# Changing a nanobody against an Lrp/AsnC family regulator

The target is an Lrp/AsnC family transcriptional regulator from Alphaproteobacteria.

Target sequence: MIKGIIEGYSLRLTPSYSENQVQAHLLVTLGPKYTASVQSLLRRIPEVRTIYSVSGNFDMIVMVEACSIKRLDAVIDEVGALDGVERTLSSLFLSTRLNR

Starting nanobody, numbered sequentially along the chain: QVQLQESGGGLVQAGGSLRLSCAASGITLRGNWVAWYRQTPGKQRERIAIIYRGGRIDYVDSVKGRFTISRDDAKNTMYLQMNSLIPEDTAVYYCNLKRQRGEYPRDFWGRGTQVTVSS

Folding the sequences together gives this model.
């Protein structure tokens, strides 16, 4: 028995796969006690790629990538249904106008 | 005033079935998220079944194939059919309605109904 030689794998997607995705950001407001629990639940959603803690009128920006607009809408629906999420405001990315 | 009232809980032998109902007043189920949660003493409430706004249904793995969530918008009532019950299903069951967006409060909860599964 071969033990400990292979501990695990991670998947890194190629750039061409990422270019075929639809992308959105969600501005999220949380209940006061829910930051840790919502972050934990969000990490379980594969389409959630990045979570920023932010200051101001929202608590988080959640970056979402999905294979289709239908799937993206389902993910937004799922995020909105999480315990502790009070509001979401989503914006779909259409095109990149500048990338320095 | 919004009210959610659960019914259908009780004592049942392992392998048996129960159907929980949750009647809503003061708010409609249509257009909102509806879900069932359960809680055992000393633990946080766990969402076990949900109908999303788009109509998609999800279950936690421990109840898939045994429990069925449904809703009747004309009667403004949601249901949880629980089959093949096991003692680990013993808990207080709560219905939950969550508004899509806007007005506070966003979440509404029933008072809970006890389900006890004897071996």
């Amino acid at each position: 028995m071969i033990k400990g030689i292979i501990e695990g794998y991670s998947l890194r997607l190629t750039p061409s796969y990422s270019e075929n995705q639809v992308q959105a950001h969600l501005l999220v407001t949380l209940g006061p006690k829910y930051t840790a629990s919502v972050q934990s639940l969000l990490r379980r959603i594969p389409e959630v790629r990045t979570i920023y803690s932010v200051s101001g009128n929202f608590d988080m920006i959640v970056m979402v990538e999905a294979c289709s607009i239908k799937r993206l809408d389902a993910v937004i629906d799922e995020v909105g249904a999480l315990d502790g999420v009070e509001r979401t405001l989503s914006s779909l990315f259409l095109s990149t106008r500048l990338n320095r | 005033q919004v009210q959610l009232q659960e019914s259908g809980g009780g004592l049942v032998q392992a392998g048996g079935s129960l159907r929980l109902s949750c009647a809503a007043s003061g708010i409609t189920l249509r257009g909102n998220w509806v879900a069932w949660y359960r809680q055992t003493p000393g633990k946080q409430r766990e969402r076990i079944a949900i109908i999303y706004r788009g109509g998609r249904i999800d279950y936690v793995d421990s109840v898939k194939g045994r429990f069925t969530i449904s809703r009747d918008d004309a009667k403004n009532t949601m249901y949880l059919q629980m089959n093949s019950l096991i003692p680990e299903d013993t808990a207080v069951y709560y219905c939950n309605l969550k508004r899509q967006r806007g007005e506070y409060p966003r979440d509404f909860w029933g008072r809970g109904t006890q389900v006890t599964v004897s071996s």

Every structure and every effect on binding described here is computed rather than measured.

## Round 1: Val52 and Gly104

The binder takes valine in place of Tyr52 and glycine in place of Tyr104. Tyr52, in the CDR2 loop, rests against the target's helical Asp77, Glu78 and Ala81; Tyr104, in CDR3, grazes target Glu86.

The variant's predicted affinity falls sharply, and no reliable pose emerges. Valine may be too small to cover the helix, though glycine could also loosen CDR3. The starting design remains the parent sequence.

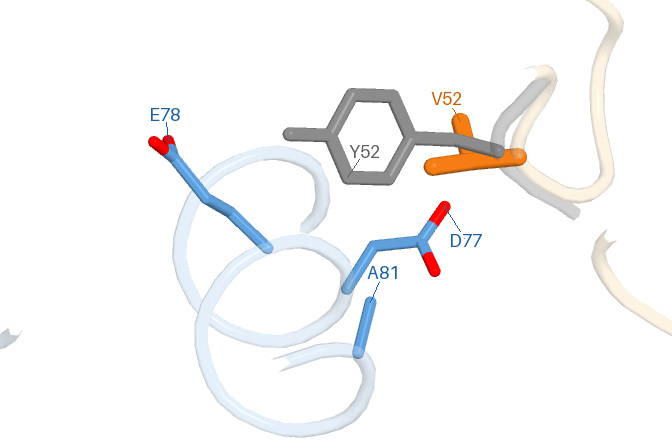
Valine in place of Tyr52, overlaid on the parent pose near target Asp77, Glu78 and Ala81, with the old side chain gray, the new orange and target residues blue. Each close-up shows one of several predicted models, with close polar atoms joined by dashes; the text counts only contacts that most of the models share.

## Round 2: Asn33, His53 and Trp101

Next come asparagine in place of Trp33, histidine in place of Arg53 and tryptophan in place of Arg101. Trp33, in CDR1, hydrogen-bonds to target Asp77 and covers Asp77, Gly80 and Ala81. Arg53's backbone also bonds to Asp77, while Arg101 has no stable partner.

These changes yield a much looser predicted binder, with no dependable placement. Losing the broad ring at 33 is one plausible cause.

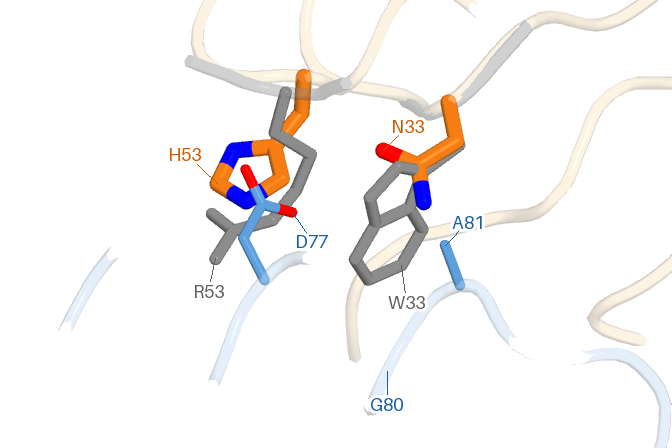
Asn33 and His53 overlaid on the parent pose, by target Asp77, Gly80 and Ala81.

## Round 3: Thr53 and Arg98

This round puts threonine in place of Arg53, whose backbone bonds to target Asp77, and arginine in place of CDR3's Lys98, which leans on target Ala81.

The expectation is that this pair greatly weakens binding. The pose is uncertain, so neither change can be singled out.

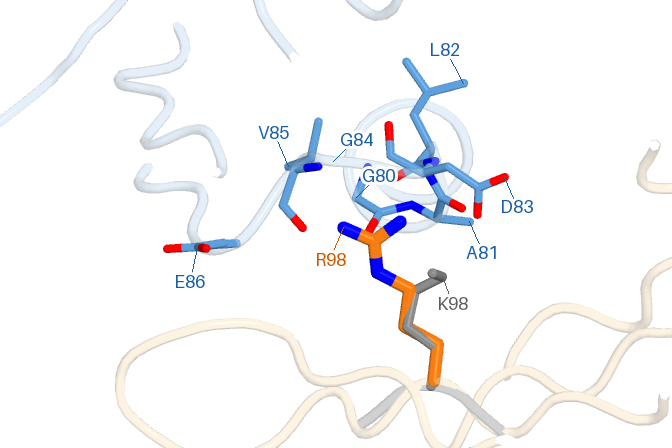
Arg98 overlaid on the parent pose, beside target Gly80 through Glu86.

## Round 4: Tyr53 and Leu56

CDR2 receives tyrosine in place of Arg53, a backbone partner of target Asp77, and leucine in place of Arg56. Arg56 forms a salt bridge with target Glu78, although it also sits near the target's positive Arg71.

Note that predicted affinity drops steeply. No clear pose forms, perhaps because removing two positive charges reduces attraction to this acidic stretch of helix.

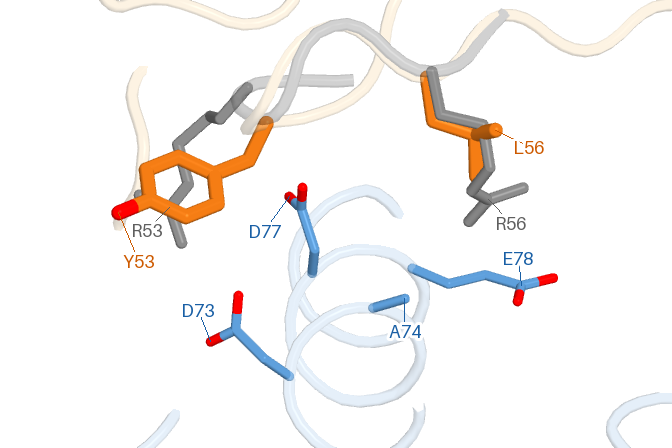
Tyr53 and Leu56 overlaid on the parent pose, near target Asp77 and Glu78.

## Round 5: Lys56, Ser101 and Lys106

The binder gets lysine in place of Arg56, serine in place of Arg101 and lysine in place of Arg106. Only Arg56 has a steady partner, target Glu78.

This variant's computed affinity decreases greatly, and its placement is unresolved. Lysine keeps the charge at 56 but may lack arginine's reach; the CDR3 changes could also matter.

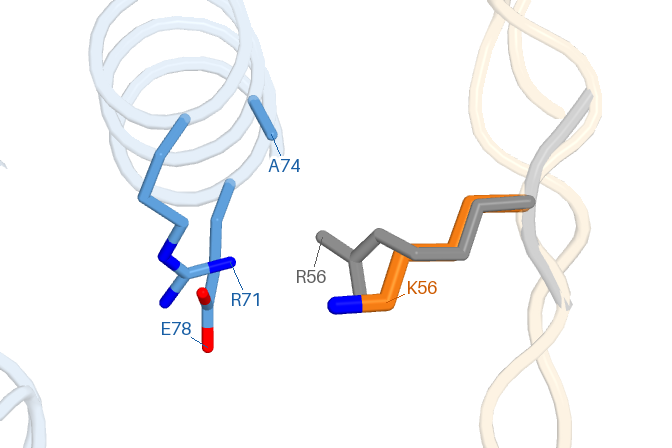
Lys56 overlaid on the parent pose, near target Arg71, Ala74 and Glu78.

## Round 6: Leu53, His54 and Phe104

Here we have leucine in place of Arg53, histidine in place of Gly54 and phenylalanine in place of Tyr104. The first two positions bond to target Asp77 through their backbones; Tyr104 brushes target Glu86.

Together they yield a far weaker modelled binder without a settled pose. Glycine permits backbone angles that other residues resist, so replacing it may distort the loop.

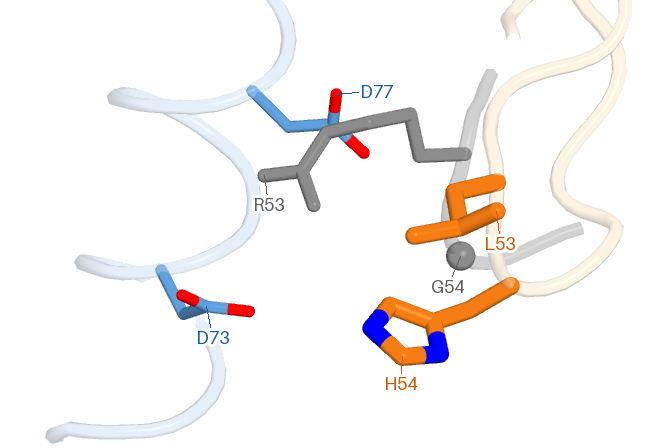
Leu53 and His54 overlaid on the parent pose, by target Asp73 and Asp77.

## Round 7: Tyr53 and Pro98

The changes are tyrosine in place of Arg53, which bonds to target Asp77, and proline in place of Lys98, which touches target Ala81.

The prediction is that binding weakens severely, with no trustworthy pose. Proline restricts the backbone and removes a hydrogen-bond donor, possibly disturbing the base of CDR3, but losing Arg53 might suffice.

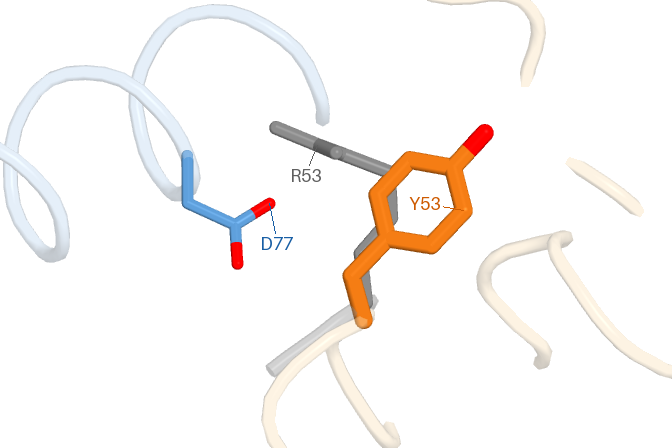
Tyr53 overlaid on the parent pose, next to target Asp77.

## Round 8: His50, Lys54 and Gln101

This variant carries histidine in place of Ile50, lysine in place of Gly54 and glutamine in place of Arg101. Ile50 just reaches target Ala81, Gly54 bonds to target Asp77, and Arg101 lacks a lasting contact.

Note the large loss of predicted affinity. The pose is undetermined; any benefit of positive charge near Asp77 may be outweighed by losing glycine's flexibility.

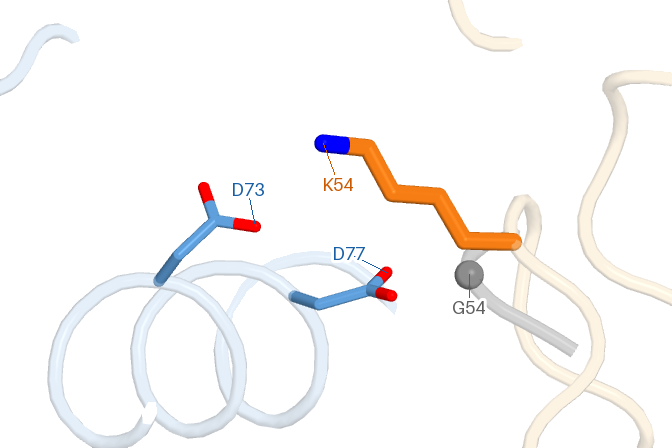
Lys54 overlaid on the parent pose, near target Asp73 and Asp77.

## Round 9: Ile52 and Tyr53

CDR2 takes isoleucine in place of Tyr52 and tyrosine in place of Arg53. Both old residues meet target Asp77, and Tyr52 also covers Glu78 and Ala81.

The variant's modelled affinity is much lower, and no convincing complex appears. A ring at 53 apparently cannot stand in for one at 52.

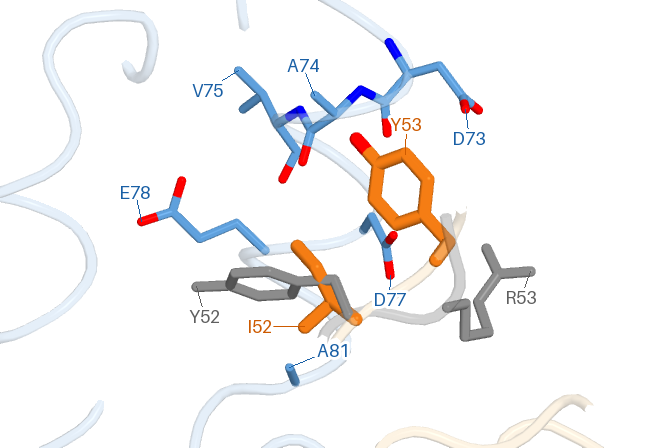
Ile52 and Tyr53 overlaid on the parent pose, along target Asp77, Glu78 and Ala81.

## Round 10: Phe33 and Lys56

Now consider phenylalanine in place of Trp33 and lysine in place of Arg56. The old residues hydrogen-bond to target Asp77 and pair with target Glu78, respectively.

These changes yield a far looser predicted binder of uncertain orientation. Phenylalanine's ring cannot donate a hydrogen bond, which may matter, although Lys56 also features in round 5's loss.

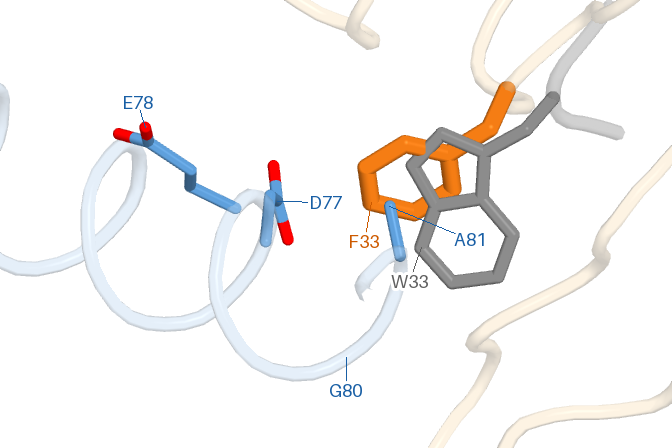
Phenylalanine in place of Trp33, with target Asp77, Glu78, Gly80 and Ala81.

## Round 11: Glu58 and Glu106

The binder receives glutamate in place of both Asp58 and Arg106. Asp58 lies near the similarly negative target Glu78; Arg106 has no consistent contact.

The expectation is that binding stays about the same, so the parent sequence is kept. Glu58 still faces a like charge and Glu106 finds no partner, which probably explains the tie. Binder Arg53 now rests against target Asp77 without evident benefit.

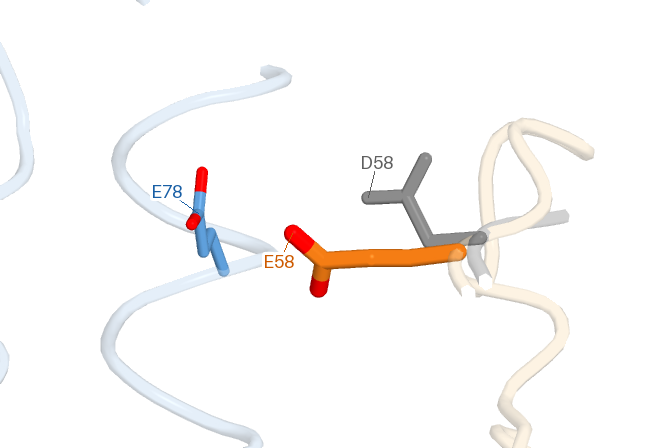
Glutamate in place of Asp58, beside target Glu78.

## Round 12: Ile53 and His101

This round tries isoleucine in place of Arg53, the backbone partner of target Asp77, and histidine in place of the unengaged Arg101.

Note that computed affinity plunges, leaving no credible pose. Every variant replacing Arg53 has fared similarly, suggesting that its charge or influence on loop shape matters, though it is never changed alone.

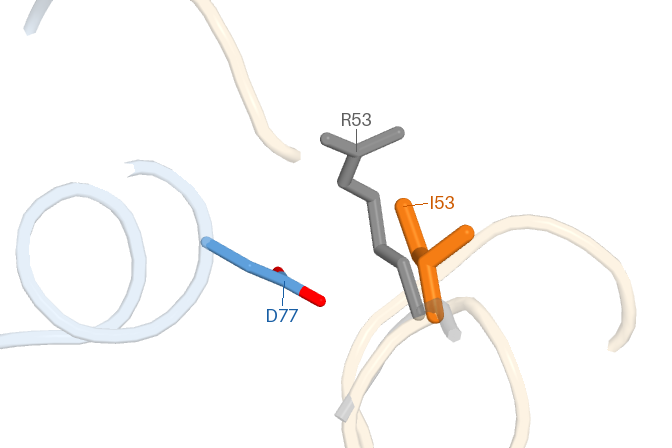
Ile53 overlaid on the parent pose, beside target Asp77.

## Round 13: Tyr33 and Thr101

The changes are tyrosine in place of Trp33, which covers target Asp77, Gly80 and Ala81, and threonine in place of Arg101, which holds nothing steadily.

The variant's predicted affinity increases greatly, and it becomes the parent sequence. Tyr33 preserves the packing and both hydrogen bonds to Asp77. Thr101 nestles against target Gly80, Glu86 and Arg87 and hydrogen-bonds to Thr88, while binder Gly102 pairs backbones with target Glu86.

A short polar side chain may let CDR3 approach the target's strand. The new contacts point to Thr101, but the two changes are not tested separately.

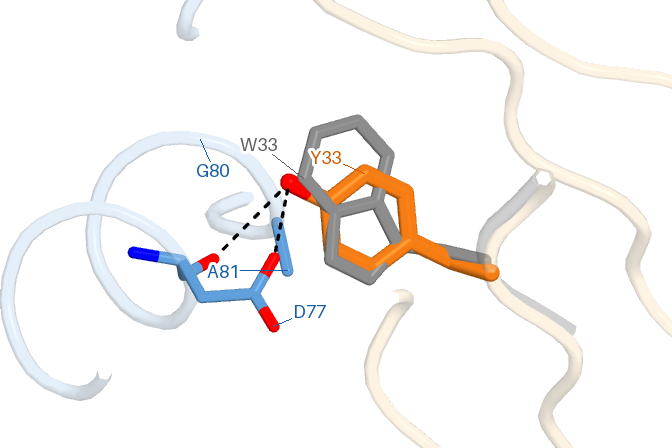
Tyrosine in place of Trp33, with target Asp77, Gly80 and Ala81.

## Round 14: Leu33 and Tyr101

The new parent sequence takes leucine in place of Tyr33 and tyrosine in place of Thr101, whose hydrogen bonds go to target Asp77 and Thr88, respectively.

This pair yields a much weaker computed binder that cannot be placed reliably, and is discarded. Leucine's side chain cannot hydrogen-bond, and tyrosine may crowd the space threonine occupies.

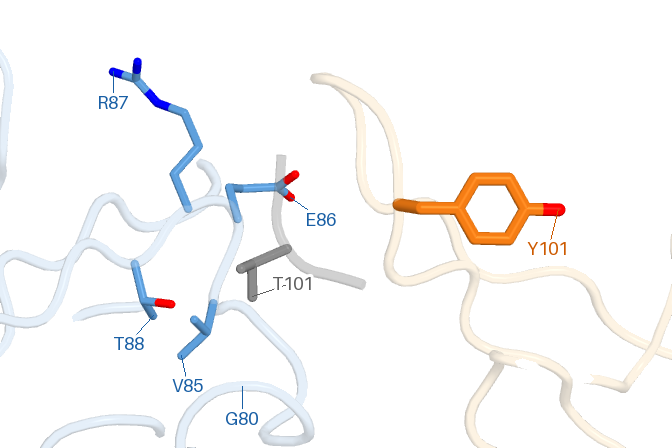
Tyr101 overlaid on the parent pose, near target Gly80 and Val85 through Thr88.

## Round 15: Glu33 and Arg54

Next are glutamate in place of Tyr33 and arginine in place of Gly54. Both old residues hydrogen-bond to target Asp77.

The prediction is that binding suffers heavily, with no definite pose. Glutamate probably repels Asp77, and arginine may strain a turn suited to glycine.

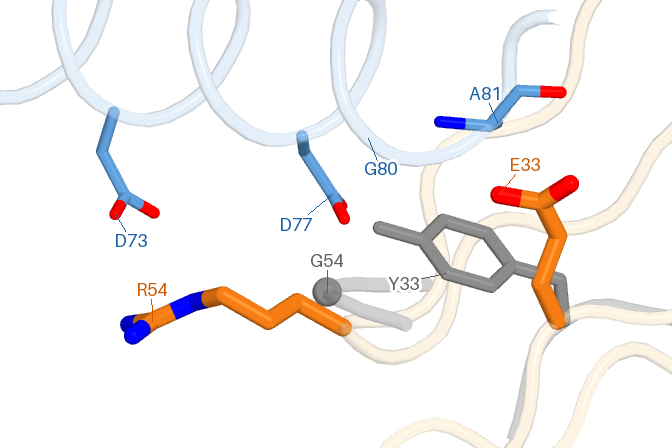
Glu33 and Arg54 overlaid on the parent pose, by target Asp73, Asp77, Gly80 and Ala81.

## Round 16: Arg98, Lys100 and Leu105

CDR3 receives arginine in place of Lys98, lysine in place of Gln100 and leucine in place of Pro105. In this parent sequence, Lys98 touches target Ala81 and forms a salt bridge with Asp83; the other two have no regular partners.

Note that predicted affinity improves, and all three changes carry forward. The pose shifts. Arg98 hydrogen-bonds to the target backbone at Gly80, Leu82 and Val85, and Lys100 bonds to target Thr88. Leu105 lies against target Gly80, Val85, Glu86 and Arg87, pairing backbones with Glu86.

Binder Glu103 gains a salt bridge to target Arg87 and a backbone bond to Thr88, and binder Tyr104 settles against Arg87. Thr101 gives up its contacts with target Gly80, Arg87 and Thr88.

Arginine's forked tip can reach several carbonyls, and leucine supplies the backbone NH that proline lacks, so both plausibly help. Arg98 also appears in round 3's loss, suggesting that the surrounding changes matter.

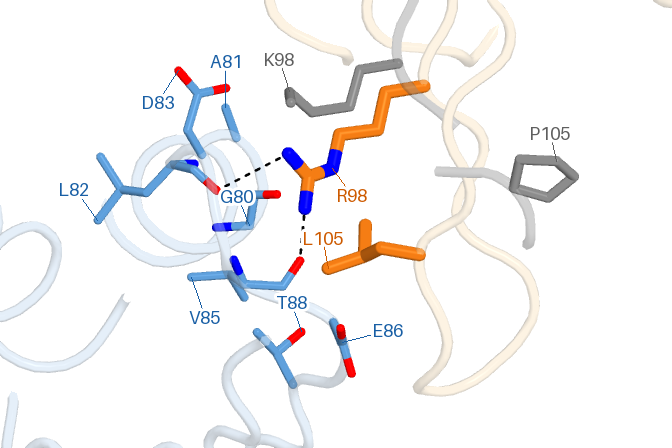
Arg98 and Leu105 in place of lysine and proline, near target Gly80, Leu82, Val85 and Glu86.

## Round 17: Thr56 and Ile98

This variant has threonine in place of Arg56, the salt-bridge partner of target Glu78, and isoleucine in place of Arg98, which holds the target backbone at Gly80, Leu82 and Val85.

Its expected affinity falls far below that of the parent sequence, which stays. No firm pose remains, probably because neither replacement can reproduce arginine's long polar reach.

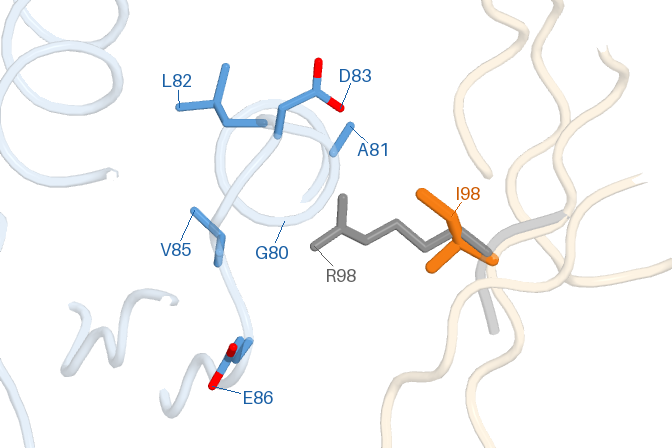
Ile98 overlaid on the parent pose, near target Gly80, Leu82 and Val85.

## Round 18: Trp33 and Trp104

The binder takes tryptophan in place of both Tyr33, which bonds to target Asp77, and Tyr104, which rests on target Arg87.

These changes yield a tighter predicted binder, which becomes the parent sequence. Both rings keep their predecessors' contacts. Binder Lys100 adds a bond to the backbone of target Thr88, and binder Glu103 now presses against Arg87.

A broader ring at 104 may cover Arg87 better, though its effect is not isolated. Position 33 seems to accept either tyrosine or tryptophan, both aromatic hydrogen-bond donors.

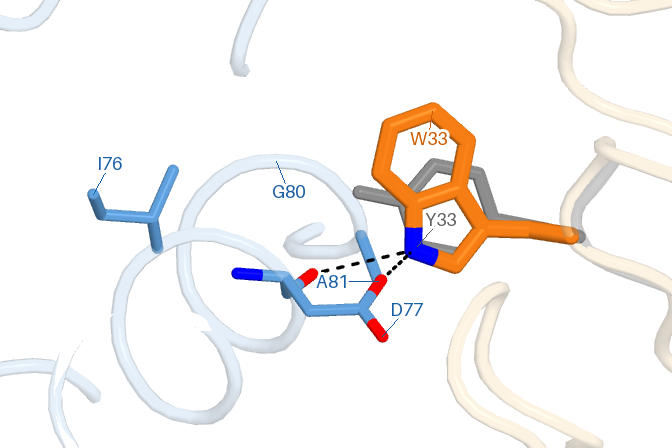
Tryptophan in place of Tyr33, with target Ile76, Asp77, Gly80 and Ala81.

## Round 19: Ile52 and Ile105

Here isoleucine goes in place of both Tyr52 and Leu105. Tyr52 covers target Asp77, Glu78 and Ala81; Leu105 touches target Gly80, Val85, Glu86 and Arg87.

The expectation is that binding weakens, so neither change is kept. Ile52 only skims the helix. Ile105 retains Gly80 and Glu86, including the backbone bond, but loses Val85 and Arg87. Binder Arg53 gains packing against target Asp77, apparently too little to offset isoleucine's poorer fit at these sites.

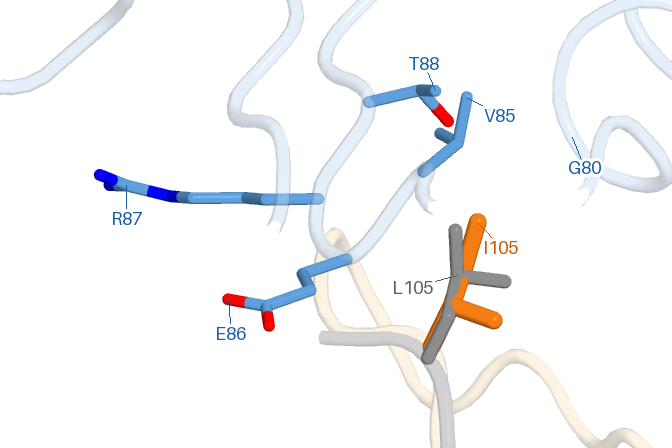
Isoleucine in place of Leu105, with target Gly80 and Val85 through Thr88.

## The resulting design

The best design comes from round 18 and is predicted to bind far better than the start, with a confidently modelled interface. It carries Arg98, Lys100, Thr101, Trp104 and Leu105, with position 33 back at tryptophan.

Final sequence: QVQLQESGGGLVQAGGSLRLSCAASGITLRGNWVAWYRQTPGKQRERIAIIYRGGRIDYVDSVKGRFTISRDDAKNTMYLQMNSLIPEDTAVYYCNLRRKTGEWLRDFWGRGTQVTVSS

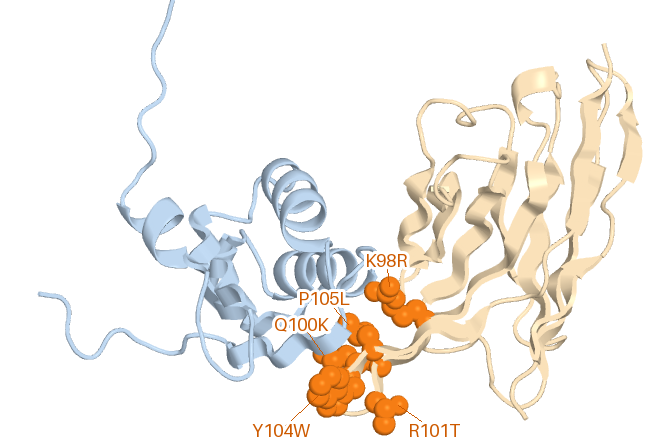
The whole final complex, with the target pale blue, the binder pale orange and side chains that differ from the start as orange spheres.

## What this target wants from a binder

Against the target helix at Asp77 to Ala81, the predictions favor an aromatic hydrogen-bond donor at binder position 33, tyrosine at 52, Arg53 and Gly54 presenting their backbones to Asp77, and Arg56 pairing with Glu78. The binder's framework residues Tyr37 and Arg47, never varied, bond to target Asp83 and Ala81, respectively.

Along the target's following loop and strand, they favor a CDR3 that engages the backbone: arginine at 98, lysine at 100, a small polar residue at 101 and leucine at 105, with Glu103 and a large ring at 104 meeting target Arg87.

They disfavor losing the ring or donor at 33, aliphatic residues at 52, bulk at 54, replacing Arg53 or Arg56, and proline or isoleucine at 98. Because every round combines changes, each single-position preference remains an inference.